Client: The target is an FeS cluster biogenesis domain-containing protein from unclassified Elusimicrobiota.

Target sequence: MRTFVTPGYLKALSEHSIDSPALYAPGSKALNILSKGGDPSWVVGDPTVQVESGIQEDDGRTLKVPSSFSFYAVRDDHEADCSCGCGGGSVVTFMLPEEY

Starting minibinder: GKKKIKGKYYLEVHIRKTKDKKSYEVEPYLYTKNLKEEEKEEVMKKLRMKGYKKVLKKLEEKPYDEIEPDEYETFVFEFELN

Here is the predicted structure of the unmutated complex.
Amino acid sequence: MRTFVTPGYLKALSEHSIDSPALYAPGSKALNILSKGGDPSWVVGDPTVQVESGIQEDDGRTLKVPSSFSFYAVRDDHEADCSCGCGGGSVVTFMLPEEY
Amino acid sequence: GKKKIKGKYYLEVHIRKTKDKKSYEVEPYLYTKNLKEEEKEEVMKKLRMKGYKKVLKKLEEKPYDEIEPDEYETFVFEFELN
Repeated sequence: MRTFVTPGYLKALSEHSIDSPALYAPGSKALNILSKGGDPSWVVGDPTVQVESGIQEDDGRTLKVPSSFSFYAVRDDHEADCSCGCGGGSVVTFMLPEEY
Repeated sequence: GKKKIKGKYYLEVHIRKTKDKKSYEVEPYLYTKNLKEEEKEEVMKKLRMKGYKKVLKKLEEKPYDEIEPDEYETFVFEFELN
């Protein structure tokens, strides 16, 4: 499984001068969840979520997890001829909600 | 893991700009000699996003328009876990 990050997601990681697990751990948790395949296929970092295990949405595809900033982590299957040039396969993309 | 994973670690991060220029692909590699797979995963969970943050600082040191799509850059970062 390949991992993509948008410029906005990287900038959000860099804007904090303080090294904080609340900044970094949610992204790593999202990747670990998404690497297992199946549902959920969409993990949302949400500063308002307080339940450490996250809140699964009614659609079964989305899991909201606590985070210091809002982000989307989305797993997609890319076609061999995808515009990103990855050659196909499973990809997780980290992005800001405004980048979706 | 059951044991503390204190110590120095080196995280290699491969990065490339996607062909459509919308994203970067990131691939981390943790240098270890004596960690079990479970310990490697625990260390990687702690270091992965820290490595990506440091990659951004390295990219800012290069003129952005000099980075061609699909060209890989490799960075190695030192971290200490306490």

Consultant: All structures and outcomes here are computed rather than measured, with each swap judged by a score for the predicted interface.

Client: The first variant makes T18V and V26Y in the binder. T18 rests on target F4 and C84, while V26 touches target T3 and V5 and pairs backbones with T3. What happens?

Consultant: It is far inferior by the score, and no reliable pose emerges. Tyrosine may be too bulky for the paired strands, but neither swap is tested alone.

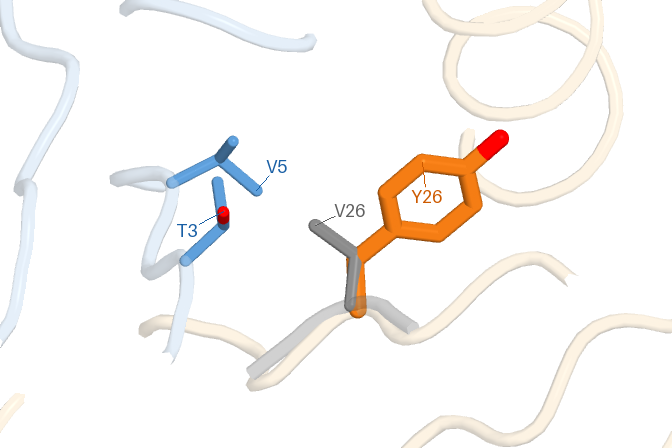
V26Y is overlaid on the parent's pose near target T3 and V5, with the old side chain gray, the new orange and target residues blue. Throughout, dashed lines are the polar contacts of just the one model drawn; only those that persist from model to model count as bonds in the text.

Client: What about S23A with K45D? Binder S23 lies in a loop against target F4, and helical K45 meets target S28 through packing and a backbone hydrogen bond.

Consultant: This variant is superior by the score and becomes the parent. A23 only grazes target residues F4 through P7. D45 keeps the backbone bond and adds a hydrogen bond to target N32. Aspartate suits an amide partner, which may explain the gain, though the credit cannot be divided.

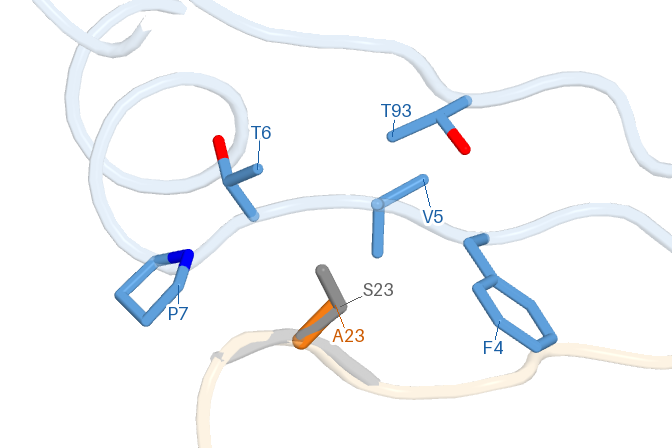
S23A is shown beside target F4, V5, T6 and P7.

Client: Next come A23S and E25F. A23 has those light contacts, while E25, on the binder's second strand, lies against target R2 and F4 and forms a salt bridge with R2.

Consultant: By the score the pair is far inferior, with no dependable placement. Serine at 23 allowed a pose in the starting design, so suspicion falls on phenylalanine, which cannot form the salt bridge.

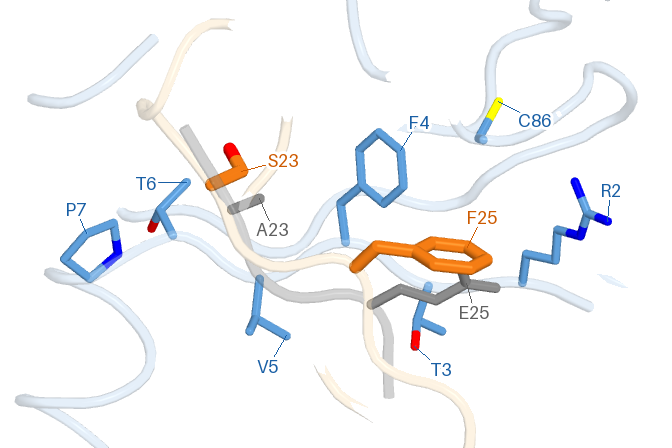
E25F and A23S appear with target residues including R2, F4 and P7.

Client: How does K53H fare? This lysine on the binder's helix touches target L13, S14 and Y24.

Consultant: It scores about level, so the parent stays. Histidine retains target L13 and Y24 and hydrogen-bonds to the latter, while binder Y64 picks up target P7. The ring seems to offer enough reach and polarity to stand in for lysine.

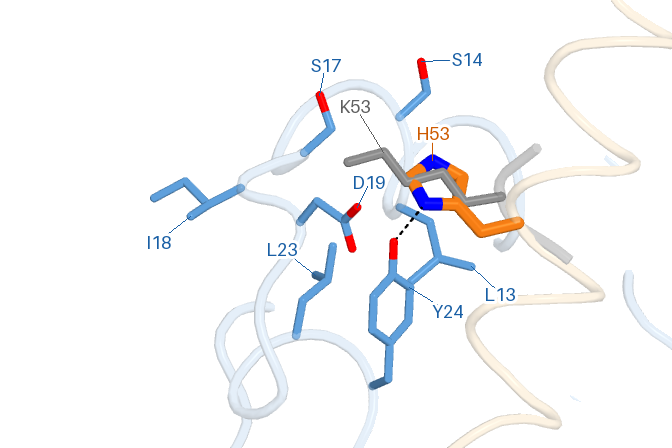
K53H is shown among target residues including L13, S14 and Y24.

Client: And L56Y, further along the helix? In the parent, the leucine contacts only target L10.

Consultant: Tyrosine is superior by the score and is carried forward. It spans target L10, K11 and S14, and binder A23 settles against target F4. The larger ring probably covers more of the target helix, with a hydroxyl that suits its partly polar surface.

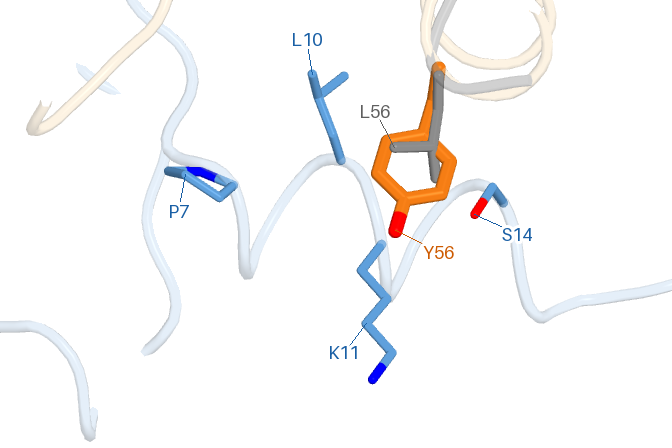
L56Y faces target P7, L10, K11 and S14.

Client: P69E changes a binder loop residue with no lasting target contact. Does it matter?

Consultant: The score is essentially unchanged, and the swap is not kept. Glutamate finds no steady partner either, suggesting this position contributes little to the interface.

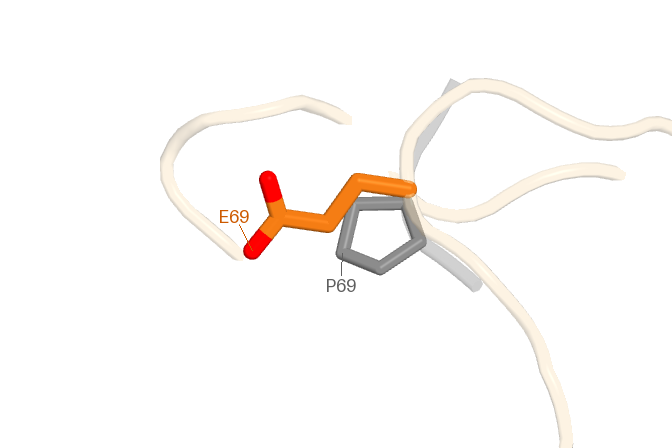
P69E is shown with no target residue close enough to draw.

Client: What of H14R on the binder's first strand with K46R on its helix? Neither old residue consistently touches the target.

Consultant: Together they are superior by the score, giving a new parent. Neither arginine makes a steady contact, though binder D45 now packs against target S28 and binder M49 against target Y9. The effect may be indirect; the contacts do not reveal which swap matters.

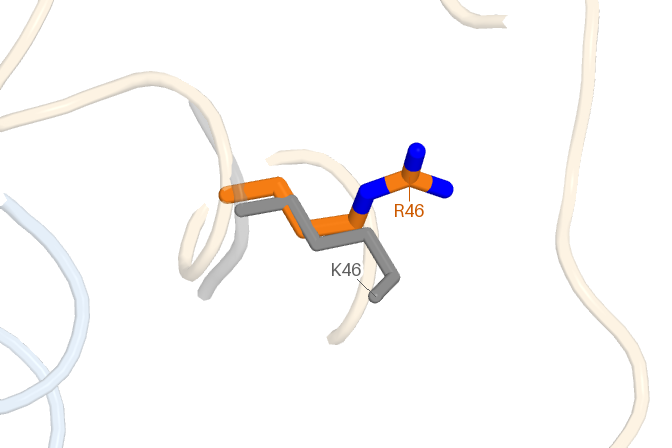
K46R appears without any nearby target residue.

Client: Next, E41K and K53V, both on the binder's helix. E41 has no regular partner. In this parent, K53 touches target L13, S14 and Y24 and hydrogen-bonds to the backbone of target H16.

Consultant: The result is far inferior by the score. The binder shifts, with V53 only brushing target D19 and K41 finding no steady contact. Binder K19, V26 and D45 lose interactions with target C84, T3 and S28, respectively. This variant alone cannot apportion the blame.

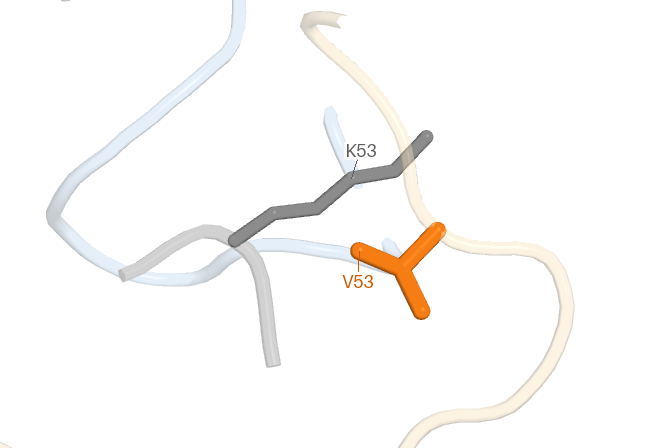
K53V is pictured with no target residue in range.

Client: What if E25D shortens the binder acid that meets target R2 and F4?

Consultant: That is far inferior by the score. Aspartate keeps the salt bridge and the F4 contact, but the pose moves, and binder V26 and D45 lose contacts with target T3 and S28. Charge alone seems insufficient: glutamate's extra carbon may let the bridge form with everything else in place.

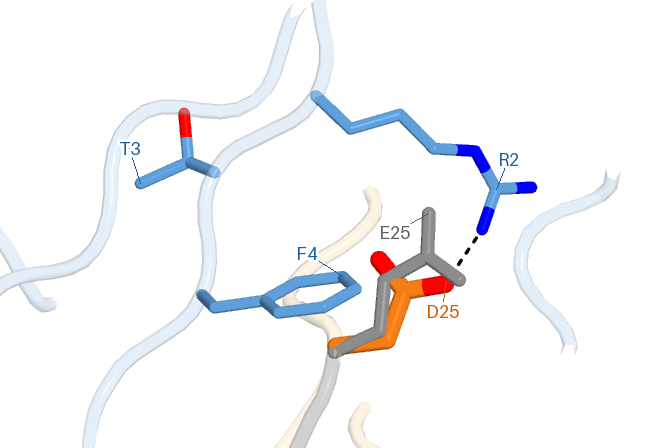
E25D is shown alongside target R2, T3 and F4.

Client: How about D45E with R48K? Binder D45 engages target S28 and N32, and binder R48 leans on target L31.

Consultant: The score rates this variant far inferior. In a shifted pose, K48 lies against target N32, which E45 hardly reaches, and binder M49 leaves target Y9 and Y24. Both charges are preserved, so side-chain shape probably matters at one or both sites.

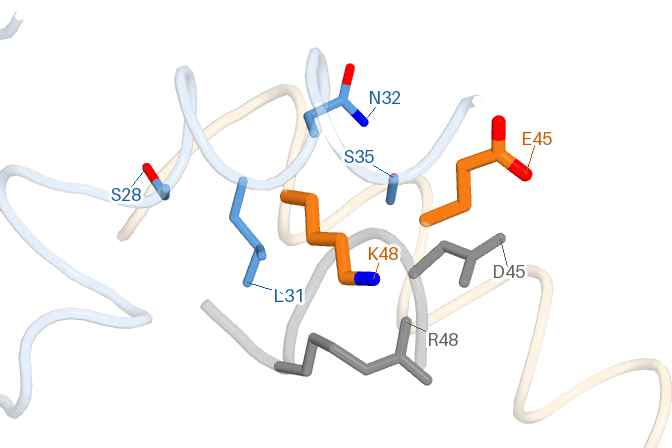
R48K and D45E appear with target S28, L31, N32 and S35.

Client: And K53V alone, replacing the lysine that meets target L13, S14, H16 and Y24?

Consultant: It is far inferior by the score. Valine holds no steady contact, and the binder moves, losing packing against target R2, T3 and C84. Since histidine was tolerated in an earlier parent, lysine itself may be dispensable. Valine is probably too short and nonpolar, and its branching suits helices poorly.

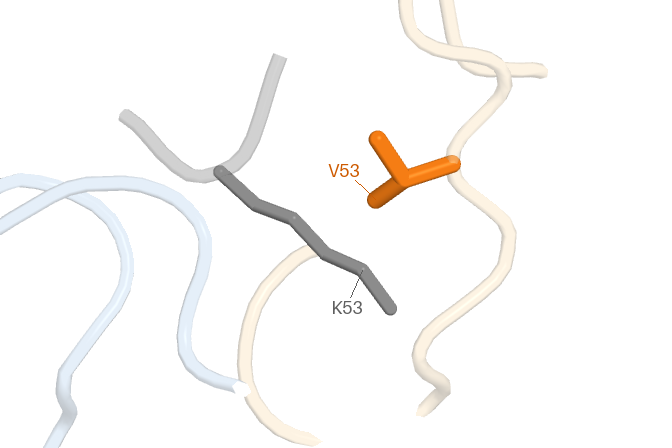
The single swap K53V is shown with no target residue nearby.

Client: Another variant pairs K53V, at that same contact site, with K3P in a binder loop that has no stable target contact.

Consultant: This too is far inferior to the parent by the score. Neither new residue engages the target steadily, and the pose shifts. K53V could account for the drop, leaving proline's own effect unclear.

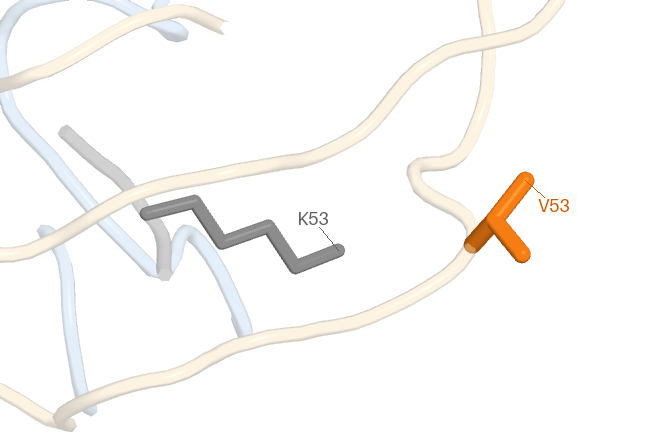
K53V, from the variant with K3P, appears without target neighbors.

Client: What does E41K do alone, given that binder E41 has no steady partner on the target?

Consultant: By the score, it is far inferior. K41 just skims target N32, while the binder shifts and loses interactions with target T3, S28 and C84. Reversing the charge may disturb the electrostatics around the helix, but direct contacts do not explain the result.

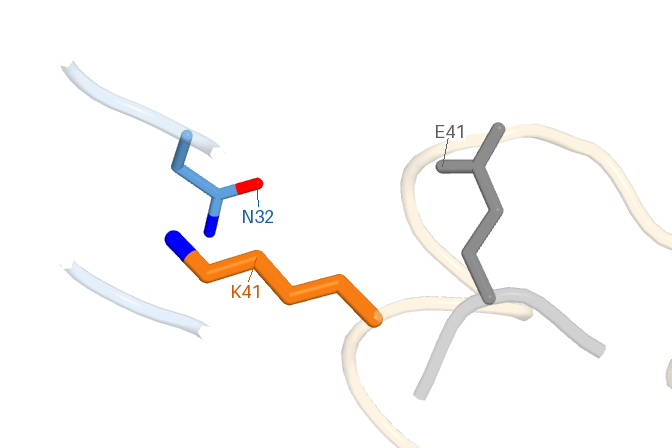
E41K is shown near target N32.

Client: Now K53V comes with Y64R. Binder K53 sits against the target patch around L13, and binder Y64 reaches from a loop to target P7.

Consultant: The combination is far inferior by the score. In the altered pose, V53 grazes target P21 and R64 has no lasting contact. With K53V present, this says little about arginine itself.

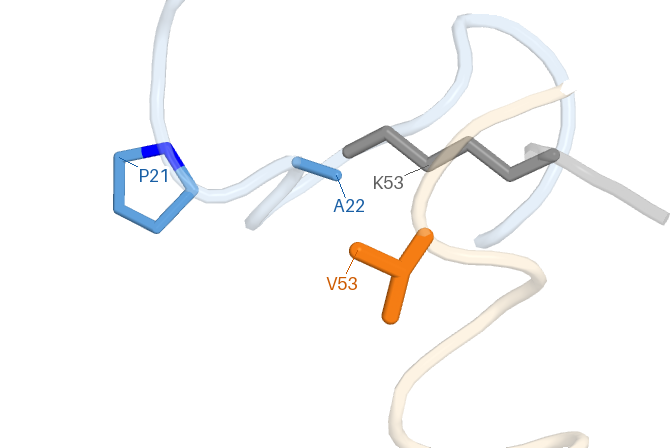
K53V is drawn with target P21 and A22.

Client: What about E25D plus K53V, changing the binder's partners for target R2 and the L13 patch together?

Consultant: Like each swap separately, the pair is far inferior by the score. D25 still meets target R2 and F4, but the binder is displaced, with V53 against target P21. That new contact apparently cannot replace those lost.

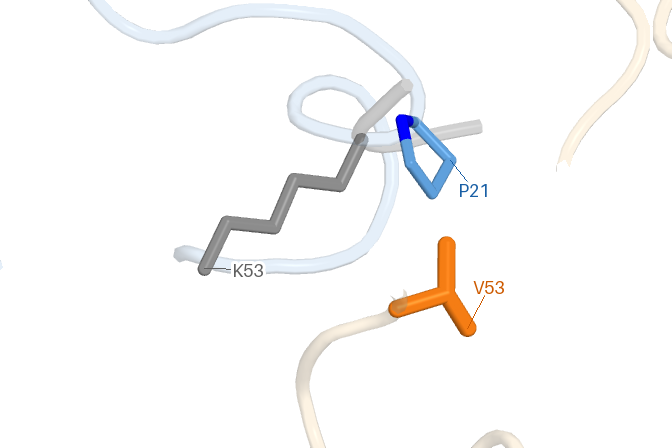
K53V appears next to target P21.

Client: Then Y24E with Y64R? The binder's Y24 pairs backbones with target V5 and rests on target L10, while its Y64 touches target P7.

Consultant: That variant is far inferior by the score and cannot be placed with confidence. Putting charges where two rings met nonpolar side chains is plausibly costly, though their shares are unresolved.

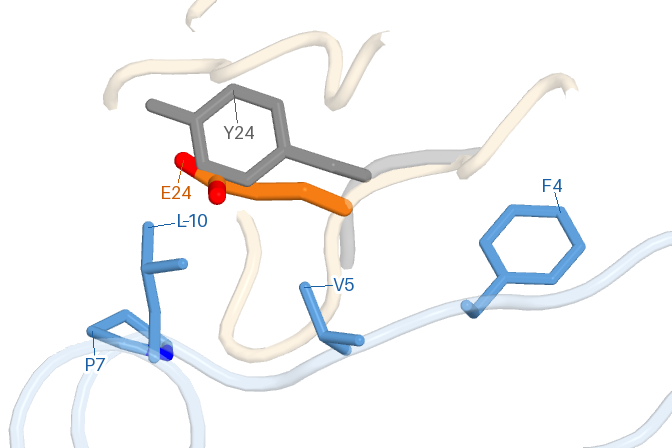
Binder Y24E is shown with target F4, V5, P7 and L10.

Client: How does P28L do? This proline in the binder's second strand makes no consistent target contact.

Consultant: Leucine is far inferior by the score. It has no steady contact either, but binder V26 loses its packing on target T3, while binder Y52 gains target V5 and L13. Proline may help shape the strand for pairing, though the evidence is indirect.

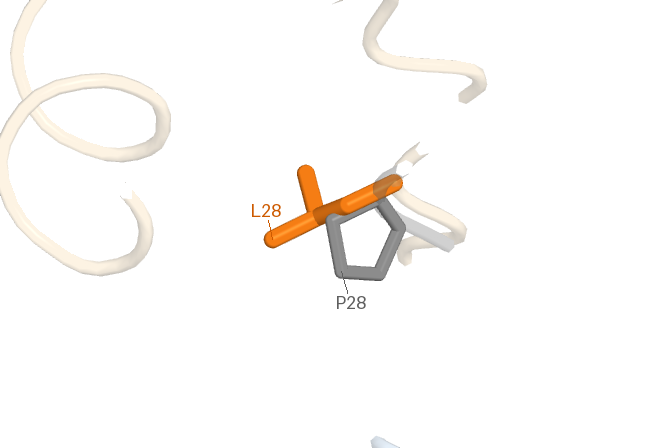
P28L is pictured with no target residue close by.

Client: And Y64R by itself, replacing the binder ring on target P7?

Consultant: It comes out far inferior by the score. Arginine lies against target L10 instead, and the shifted binder loses interactions with target T3, S28 and C84. Aromatic rings pack well on proline, which may help hold the parent's orientation.

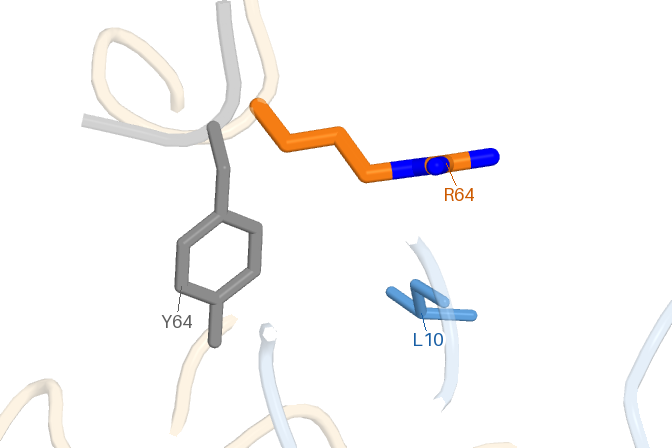
Y64R is shown beside target L10.

Client: Which design is best overall?

Consultant: The parent carrying H14R, S23A, K45D, K46R and L56Y. It is far superior to the start by the score, and its interface is confidently predicted.

Final sequence: GKKKIKGKYYLEVRIRKTKDKKAYEVEPYLYTKNLKEEEKEEVMDRLRMKGYKKVYKKLEEKPYDEIEPDEYETFVFEFELN

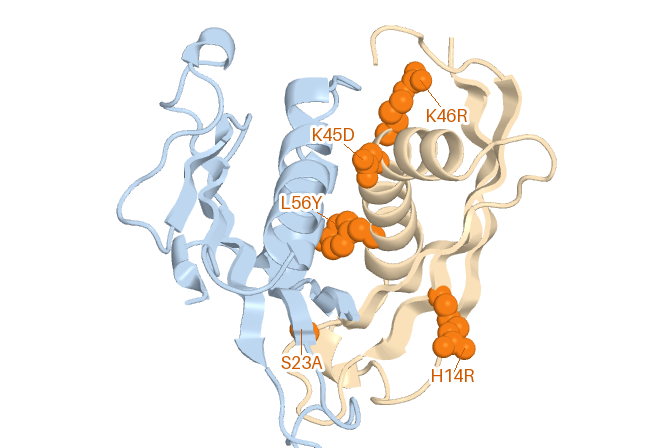
The final complex shows the target in pale blue and the binder in pale orange, with side chains changed from the start as orange spheres.

Client: So what does this target want from a binder?

Consultant: The predictions favor a binder strand whose Y24 and V26 pair backbones with target V5 and T3, with a full-length glutamate at 25 for target R2. Beside it, binder T18, K19 and D20 hold the target loop from S83 to G85.

On the binder's helix, they favor tyrosine at 56 across target L10, K11 and S14, and a polar side chain with reach at 53, lysine or histidine, against target L13 and Y24. Aspartate at 45 appears to suit target S28 and N32, although it arrived together with A23, just as the arginines at 14 and 46 are supported only as a pair. Binder R48 covers target L31, and the ring of binder Y64 covers target P7. Binder M49 nestles among target Y9, Y24 and F94, and binder K50 forms a salt bridge with target D19, but neither M49 nor K50 is varied.

The predictions disfavor aspartate at binder position 25, leucine at 28, lysine at 41, valine at 53 and arginine at 64, each costly on its own. Keeping a charge does not guarantee keeping the modelled pose, and residues with no steady target contact, such as binder P28 and E41, can still matter greatly to predicted binding.